User: The target is a DUF4760 domain-containing protein from Burkholderiaceae.
Target sequence: MQVGAAALSPIIAVVGGWIAWQQVRINRNKLKLDRFDKRFAVHEAAMTFAASVVVNGDLSLTALDEFLAQTRGARFLVSKAVADYLEELHLNAVKFRAVRRSLERVSIPDQERTEYGDRLTEMTEWFQKQLDVIPEKFAPFLSVDDI
Starting minibinder: SEAEKKLLEAQIKLIEKAIKQYEKQLKKYLKDGDEHLSHYEKARPIAKFTTFRAKALRQIRKLKRELRQL

This is the structural model for those sequences.
Amino acid sequence: MQVGAAALSPIIAVVGGWIAWQQVRINRNKLKLDRFDKRFAVHEAAMTFAASVVVNGDLSLTALDEFLAQTRGARFLVSKAVADYLEELHLNAVKFRAVRRSLERVSIPDQERTEYGDRLTEMTEWFQKQLDVIPEKFAPFLSVDDI
Amino acid sequence: SEAEKKLLEAQIKLIEKAIKQYEKQLKKYLKDGDEHLSHYEKARPIAKFTTFRAKALRQIRKLKRELRQL
Repeated sequence: MQVGAAALSPIIAVVGGWIAWQQVRINRNKLKLDRFDKRFAVHEAAMTFAASVVVNGDLSLTALDEFLAQTRGARFLVSKAVADYLEELHLNAVKFRAVRRSLERVSIPDQERTEYGDRLTEMTEWFQKQLDVIPEKFAPFLSVDDI
Repeated sequence: SEAEKKLLEAQIKLIEKAIKQYEKQLKKYLKDGDEHLSHYEKARPIAKFTTFRAKALRQIRKLKRELRQL
């Protein structure tokens, strides 16, 4: 009578071990997806920020604050190199806003207006080029193989 | 003025380039992740691009209208 129960006990242990192992795999996959989702959100914040500068030709203080909030923790979540790049993006956005406000002065000589306009165009083009740079900076952290 | 006209023309061209660049990067992401991305991981970036494209096209129309009034 006990021989059948003794044979089933090793089988139950193997099944239980397999189930536990599958649960570990499921939990690991969920953590990888959560990390991917958070990294992708930082990437999207940077893309949206750069694209909005190009589309709007302007930049509010609220948009600057939102960008900083949305990219907080990139040093830990992604890398120091990506975080440093995001700081460069922010610095250029601050400079862009300063040039934009100078162009908006009520009384500005025509030569000065042309110079600020050309400067603004150069900076806008820099942001437009970042739409290719941002994905390349994030690629190592958004690769399917690295999830 | 001529400076304003030049600025508007440049902005329109750069917005058009931005739409193409964003779309290119989205297509690359979807292609590279085709076998491993969930429906959610694909749908979210598509929705973001769709919203961006709509806003960008509206802005281009606005800028073209302003350009005609110069």
Structures and binding outcomes alike are computed here; none has been measured. The first candidate carries K6R, Q21K and Y40I. Would one anticipate it to bind the target less well than the starting design?

Advisor: Yes, much weaker binding is predicted, so the starting design stays the best design so far. On helix 1, K6 forms a salt bridge with the target's D118, but R6 finds no steady partner. Q21 hydrogen-bonds to the target's Q128 and D132; K21 swaps this for a salt bridge with D132. On helix 2, I40 loses Y40's hydrogen bond to the target's D37, as a nonpolar side chain would. The three replacements can't be weighed separately.

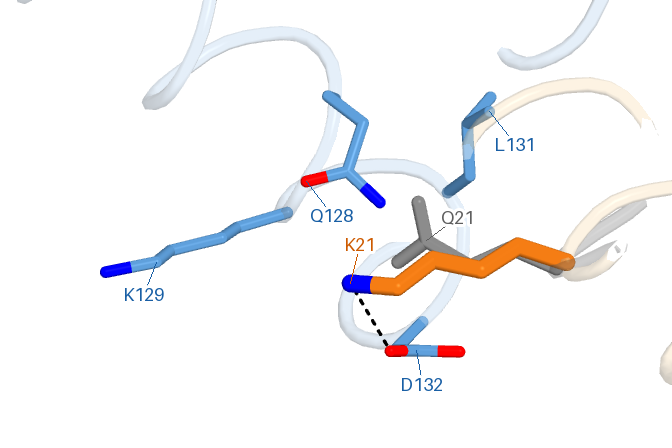
K21 (orange) over the old Q21 (gray), beside the target's Q128, K129, L131 and D132 (blue). Dashes in these pictures mark polar contacts in a single prediction; some don't hold up in repeat predictions, and the text doesn't count them.

User: Could Q11R, on helix 1, give the binder a tighter hold on the target?

Advisor: No, a looser hold is predicted, and the replacement is dropped. Q11 hydrogen-bonds to the backbone of the target's V55. R11 keeps that bond and adds one to the backbone of N56, so the contacts alone don't explain the loss.

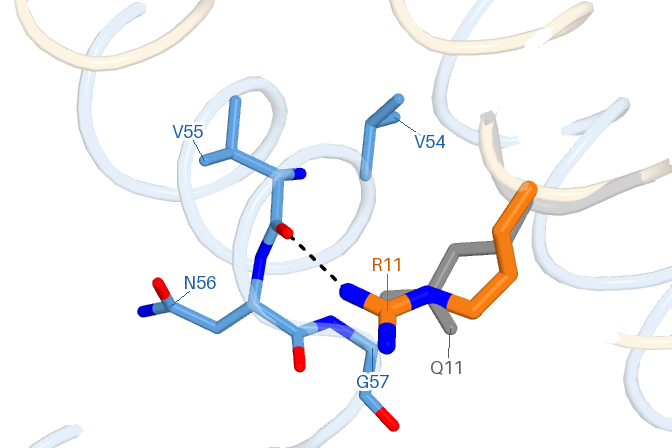
Q11R near the target's V54, V55, N56 and G57.

User: Would E41Q, on helix 2, disrupt binding to the target?

Advisor: No, it is predicted to enhance binding, and it becomes the best design so far. E41 packs against the target's F36. Q41 keeps that contact and gains a hydrogen bond to the target's D37. A likely reason is charge: glutamate and aspartate repel each other, while neutral glutamine can pair with the acid.

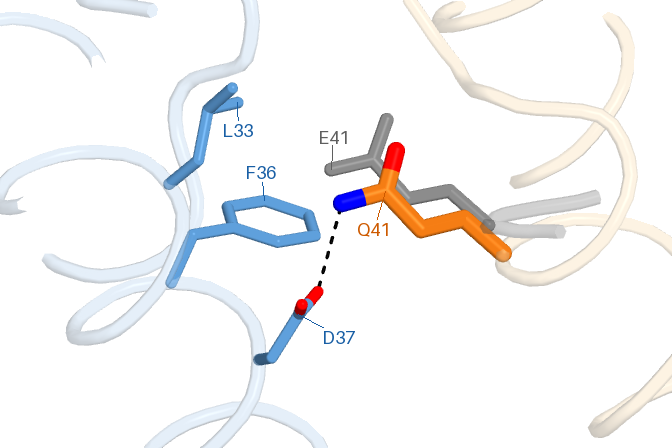
E41Q beside the target's L33, F36 and D37.

User: With Q41 carried forward, is Q59K deleterious to binding?

Advisor: Yes, strongly so by prediction, and Q59 stays. Near the end of helix 2, Q59 touches the target's V55 and hydrogen-bonds to its backbone. K59 still touches V55 but loses the hydrogen bond, which may be part of the cost. The binder's L14 also loses its contact with the target's Q128.

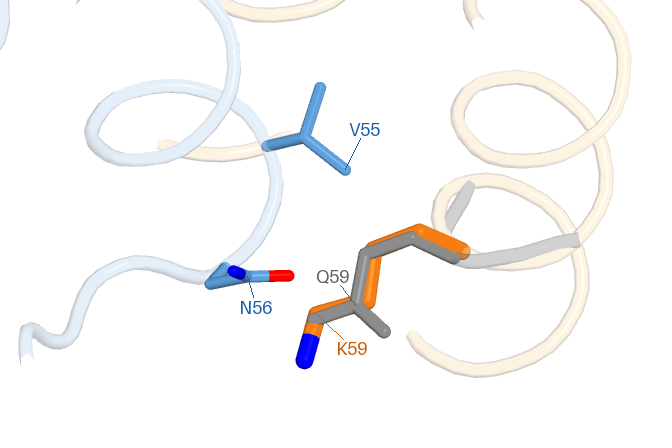
Q59K beside the target's V55 and N56.

User: The next candidate combines H36N and L37V in the loop with F52L on helix 2. Would one anticipate weaker binding than the best design so far?

Advisor: Yes, far weaker binding is predicted, and none of the three is kept. Before the change, H36 rests on the target's V144, L37 on F36, and F52 on A51 and V55. The model settles on no reliable placement for the variant, so there are no new contacts to compare. Smaller side chains at 37 and 52 may fill these nonpolar spots less well, but the blame can't be divided.

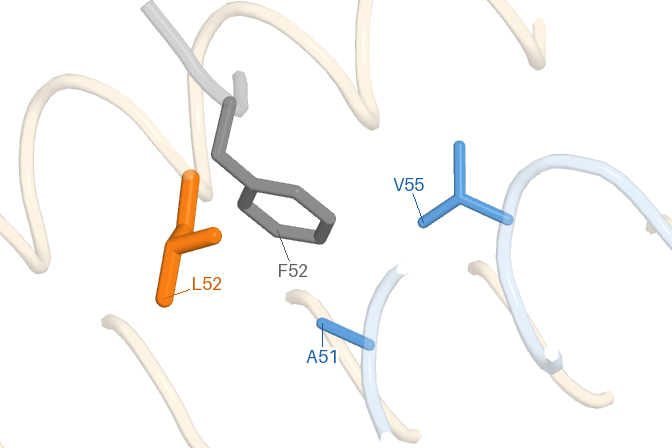
F52L beside the target's A51 and V55.

User: Could A18K on helix 1, with R44L and P45L on helix 2, tighten the hold?

Advisor: No, a much looser hold is predicted, and the best design so far is unchanged. A18 sits against the target's V54 and P45 against its F40, while R44 has only a marginal contact with A41. The variant's pose is again unreliable. Placing lysine's charge by a nonpolar valine is one plausible problem, though the trial doesn't isolate it.

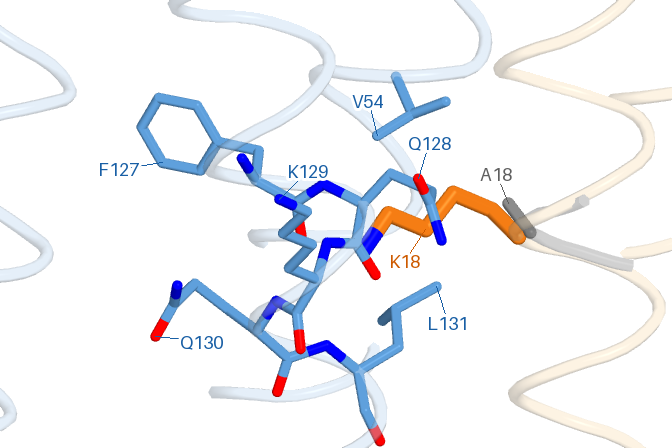
A18K, laid onto the earlier design's pose, near the target's V54, F127, Q128, K129, Q130 and L131.

User: Would Q11R, I15L and Y29Q, all on helix 1, disrupt binding?

Advisor: Yes, severe disruption is predicted, and the trio is discarded. In the best design so far, Q11 only grazes the target's G57, I15 packs against V54 and V55, and Y29 lies on F40. No dependable pose emerges for the variant. Y29Q gives up an aromatic ring facing a phenylalanine, which may hurt, but the other two replacements could contribute.

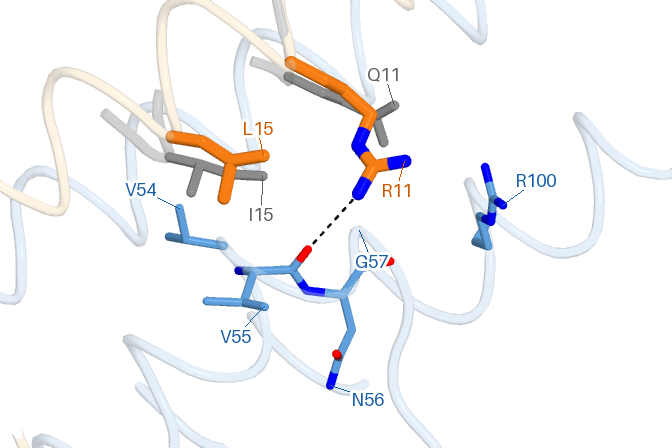
Q11R and I15L near the target's V54, V55, N56, G57 and R100.

User: Is the combination of L14I and Y22W on helix 1 with P45A on helix 2 deleterious?

Advisor: Yes, it is predicted to weaken binding, so it isn't adopted. I14 keeps L14's contacts with the target's T124, E125 and Q128, and W22 keeps Y22's with M47 and A51. A45, however, has only a slight contact with F40, where P45 packs firmly. The smaller side chain may be the weak point, but this candidate alone can't show that.

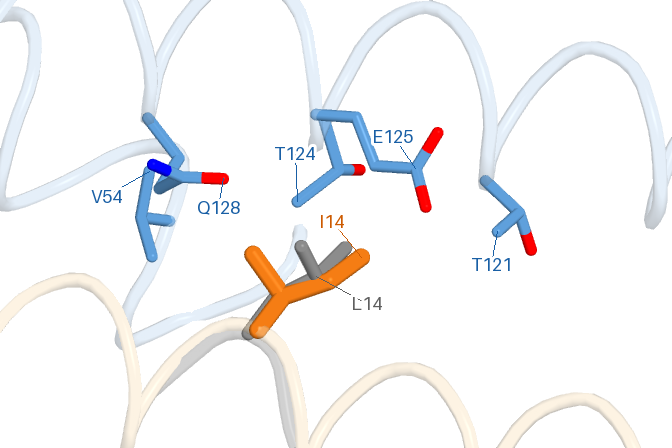
L14I, from the triple replacement, near the target's V54, T121, T124, E125 and Q128.

User: Would one anticipate L14I alone to bind less well?

Advisor: No, comparable binding is predicted, and L14 is retained. I14 makes the same contacts with the target's T124, E125 and Q128. Contacts from the binder's L7 to G117 and K48 to E44 disappear, without a clear effect on the outcome. Leucine and isoleucine are similar in size and both nonpolar, which fits the result.

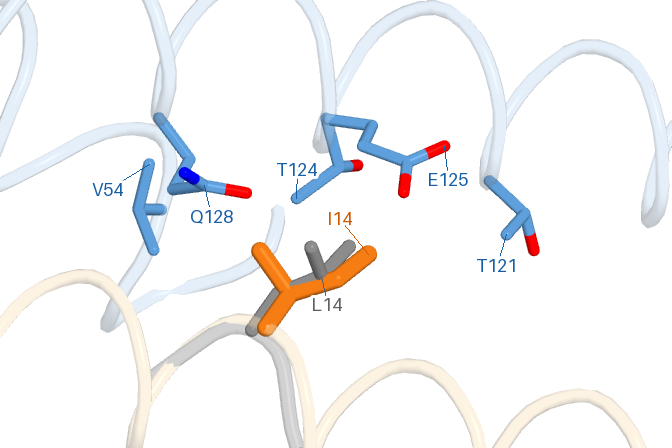
L14I as a single replacement, near the target's V54, T121, T124, E125 and Q128.

User: Could Q25M, on helix 1, give a tighter hold?

Advisor: No, a looser one is predicted, and Q25 stays. Q25 hydrogen-bonds to the target's D132 and touches P135. M25 still reaches P135 and adds H43 and M47, but loses the hydrogen bond; the binder's K24 also loses its salt bridge with D132. The extra nonpolar contact probably doesn't repay the lost polar pairing.

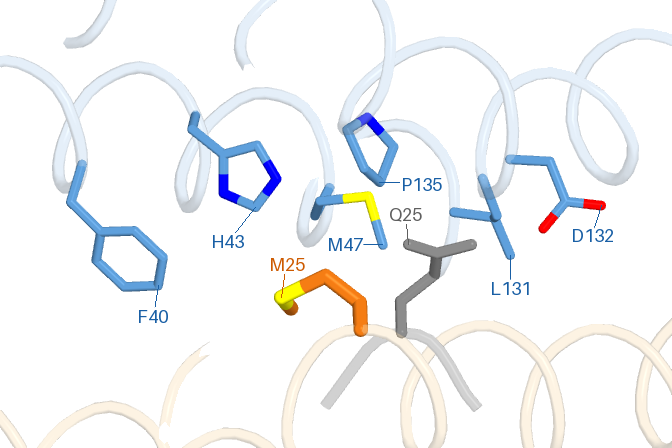
Q25M near the target's F40, H43, M47, L131, D132 and P135.

User: Would P45A alone disrupt binding?

Advisor: Yes, binding is predicted to weaken, and P45 is kept. A45 still touches the target's F40, but the binder's Q41 no longer packs on F36. Alanine's smaller side chain may cover less of this aromatic patch. The result also makes P45A a plausible contributor to the earlier triple's loss.

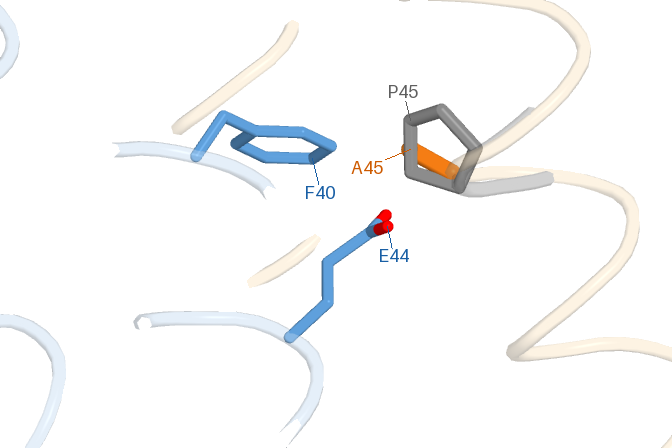
P45A beside the target's F40 and E44.

User: Is A10L, on helix 1, deleterious?

Advisor: Yes, highly so by prediction, and A10 remains. Both side chains touch the target's T121. With L10, though, the binder loses K6's salt bridge with D118, L7's contact with G117 and Q21's packing on D132. The bulkier leucine may crowd a close-fitting stretch of the helix.

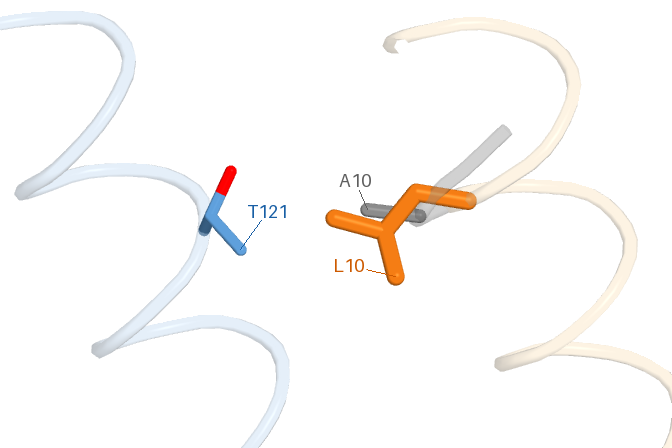
A10L beside the target's T121.

User: Would one anticipate weaker binding from L14N, Y22H and D32E, all on helix 1?

Advisor: Yes, much weaker binding is predicted, and the best design so far stands. N14 keeps only Q128 of L14's three target contacts. H22 trades Y22's packing on M47 and A51 for T48 and a hydrogen bond to E44, while E32 moves onto F36. The whole pose shifts, losing the contacts of K6, L7 and A10. Polar side chains replacing nonpolar or aromatic ones may be to blame, but the three effects are entangled.

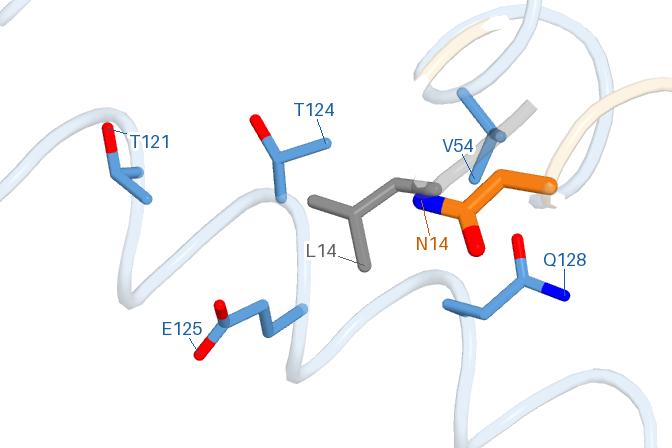
L14N near the target's V54, T121, T124, E125 and Q128.

User: Could L14I and Q21I on helix 1, with Q59K on helix 2, tighten the hold?

Advisor: No, the hold is predicted to stay about the same, so nothing is carried forward. I14 keeps its side-chain contacts, and its backbone hydrogen-bonds to the target's Q128. I21 still packs on Q128, L131 and D132 without Q21's hydrogen bonds. K59 touches V55 but again lacks the backbone bond. The contacts don't explain why Q59K is tolerated here and so costly alone.

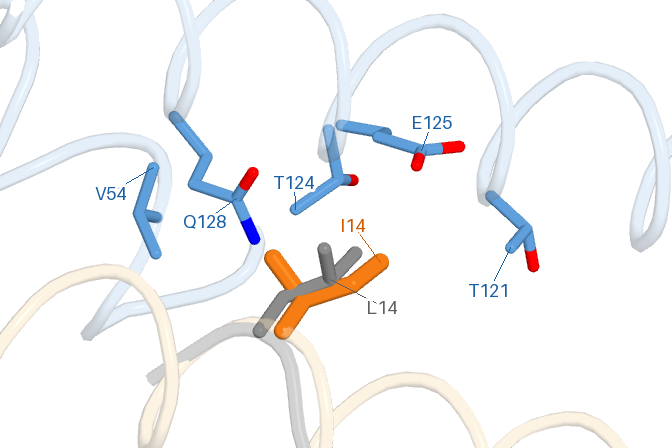
L14I, from the combination with Q21I and Q59K, near the target's V54, T121, T124, E125 and Q128.

User: Would L7Y and Y29F on helix 1, with H36W in the loop, disrupt binding?

Advisor: No, they are predicted to enhance it, and all three enter the best design so far. Y7 keeps L7's contact with the target's G117 and adds a hydrogen bond to R100. F29 packs on both F36 and F40, where Y29 meets only F40. W36 extends H36's contact with V144 to F36, S143 and I147. Broader aromatic contact probably helps, but the gain can't be assigned to one replacement.

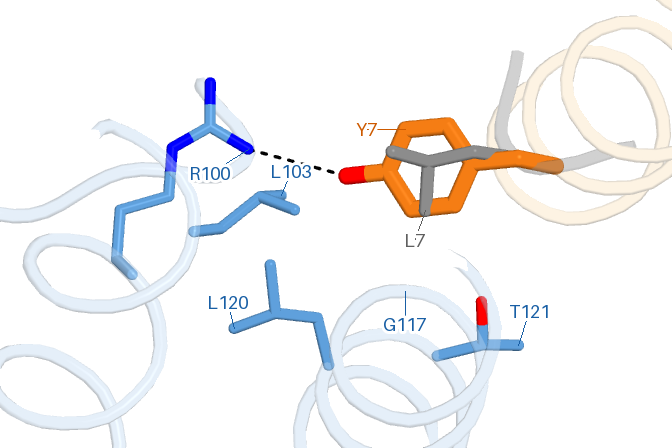
L7Y near the target's R100, L103, G117, L120 and T121.

User: Is K17T, on helix 1, deleterious to that design?

Advisor: No, it is predicted to be neutral, and K17 stays. Either side chain packs on the target's Q128. The binder's Q11 gains a hydrogen bond to T121 while A18 loses its contact with V54. Lysine's charge has no partner here, which may be why losing it matters little.

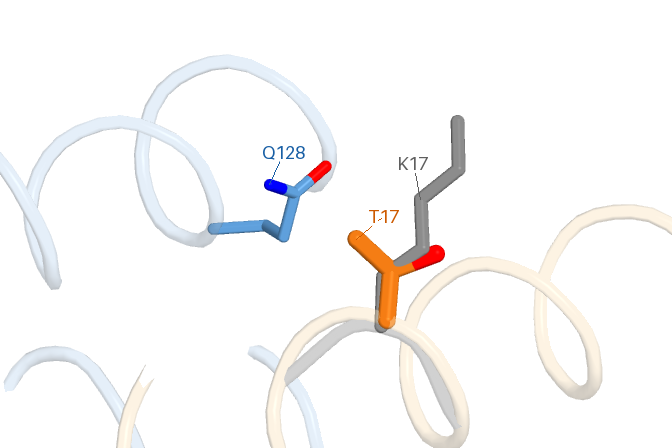
K17T beside the target's Q128.

User: Which design is best overall?

Advisor: The one carrying E41Q, L7Y, Y29F and H36W, predicted to bind far better than the starting design.
Final binder: SEAEKKYLEAQIKLIEKAIKQYEKQLKKFLKDGDEWLSHYQKARPIAKFTTFRAKALRQIRKLKRELRQL

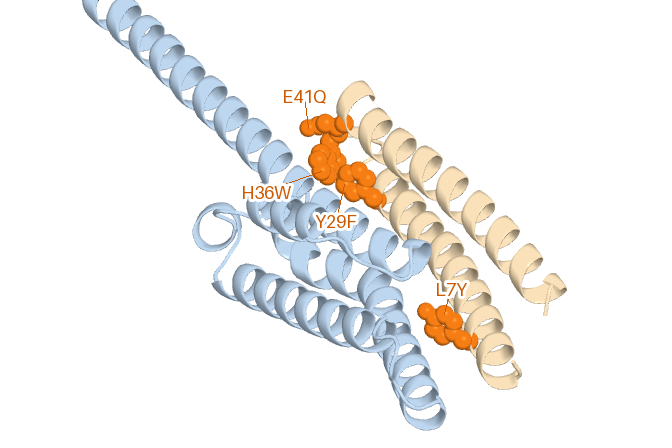
The whole final complex, with the target in pale blue, the binder in pale orange and the side chains that differ from the start as orange spheres.

User: What does this target want from a binder?

Advisor: The predictions favor nonpolar and aromatic side chains over the target's F36 and F40: F29, W36, L37 and P45 in the final binder. P45 is best left alone, since trimming it to alanine costs binding. I15, A18, Y22 and F52 cover the neighboring M47, A51, V54 and V55.

Polar partners matter around that surface. Q41 suits D37 better than glutamate does. K6 pairs with D118, K24 and Q25 with D132, and Y7 with R100. Q25 should stay able to hydrogen-bond; methionine is predicted to be worse.

Position 10 needs to stay small. Position 14 accepts leucine or isoleucine, and position 17 accepts lysine or threonine. Q11 is better not changed to arginine, though the contacts don't say why. Q59 is the safer choice over lysine, which is very costly alone yet tolerated in one combination. Position 21 remains open: isoleucine is tolerated in that same combination, while lysine has appeared only in a losing group.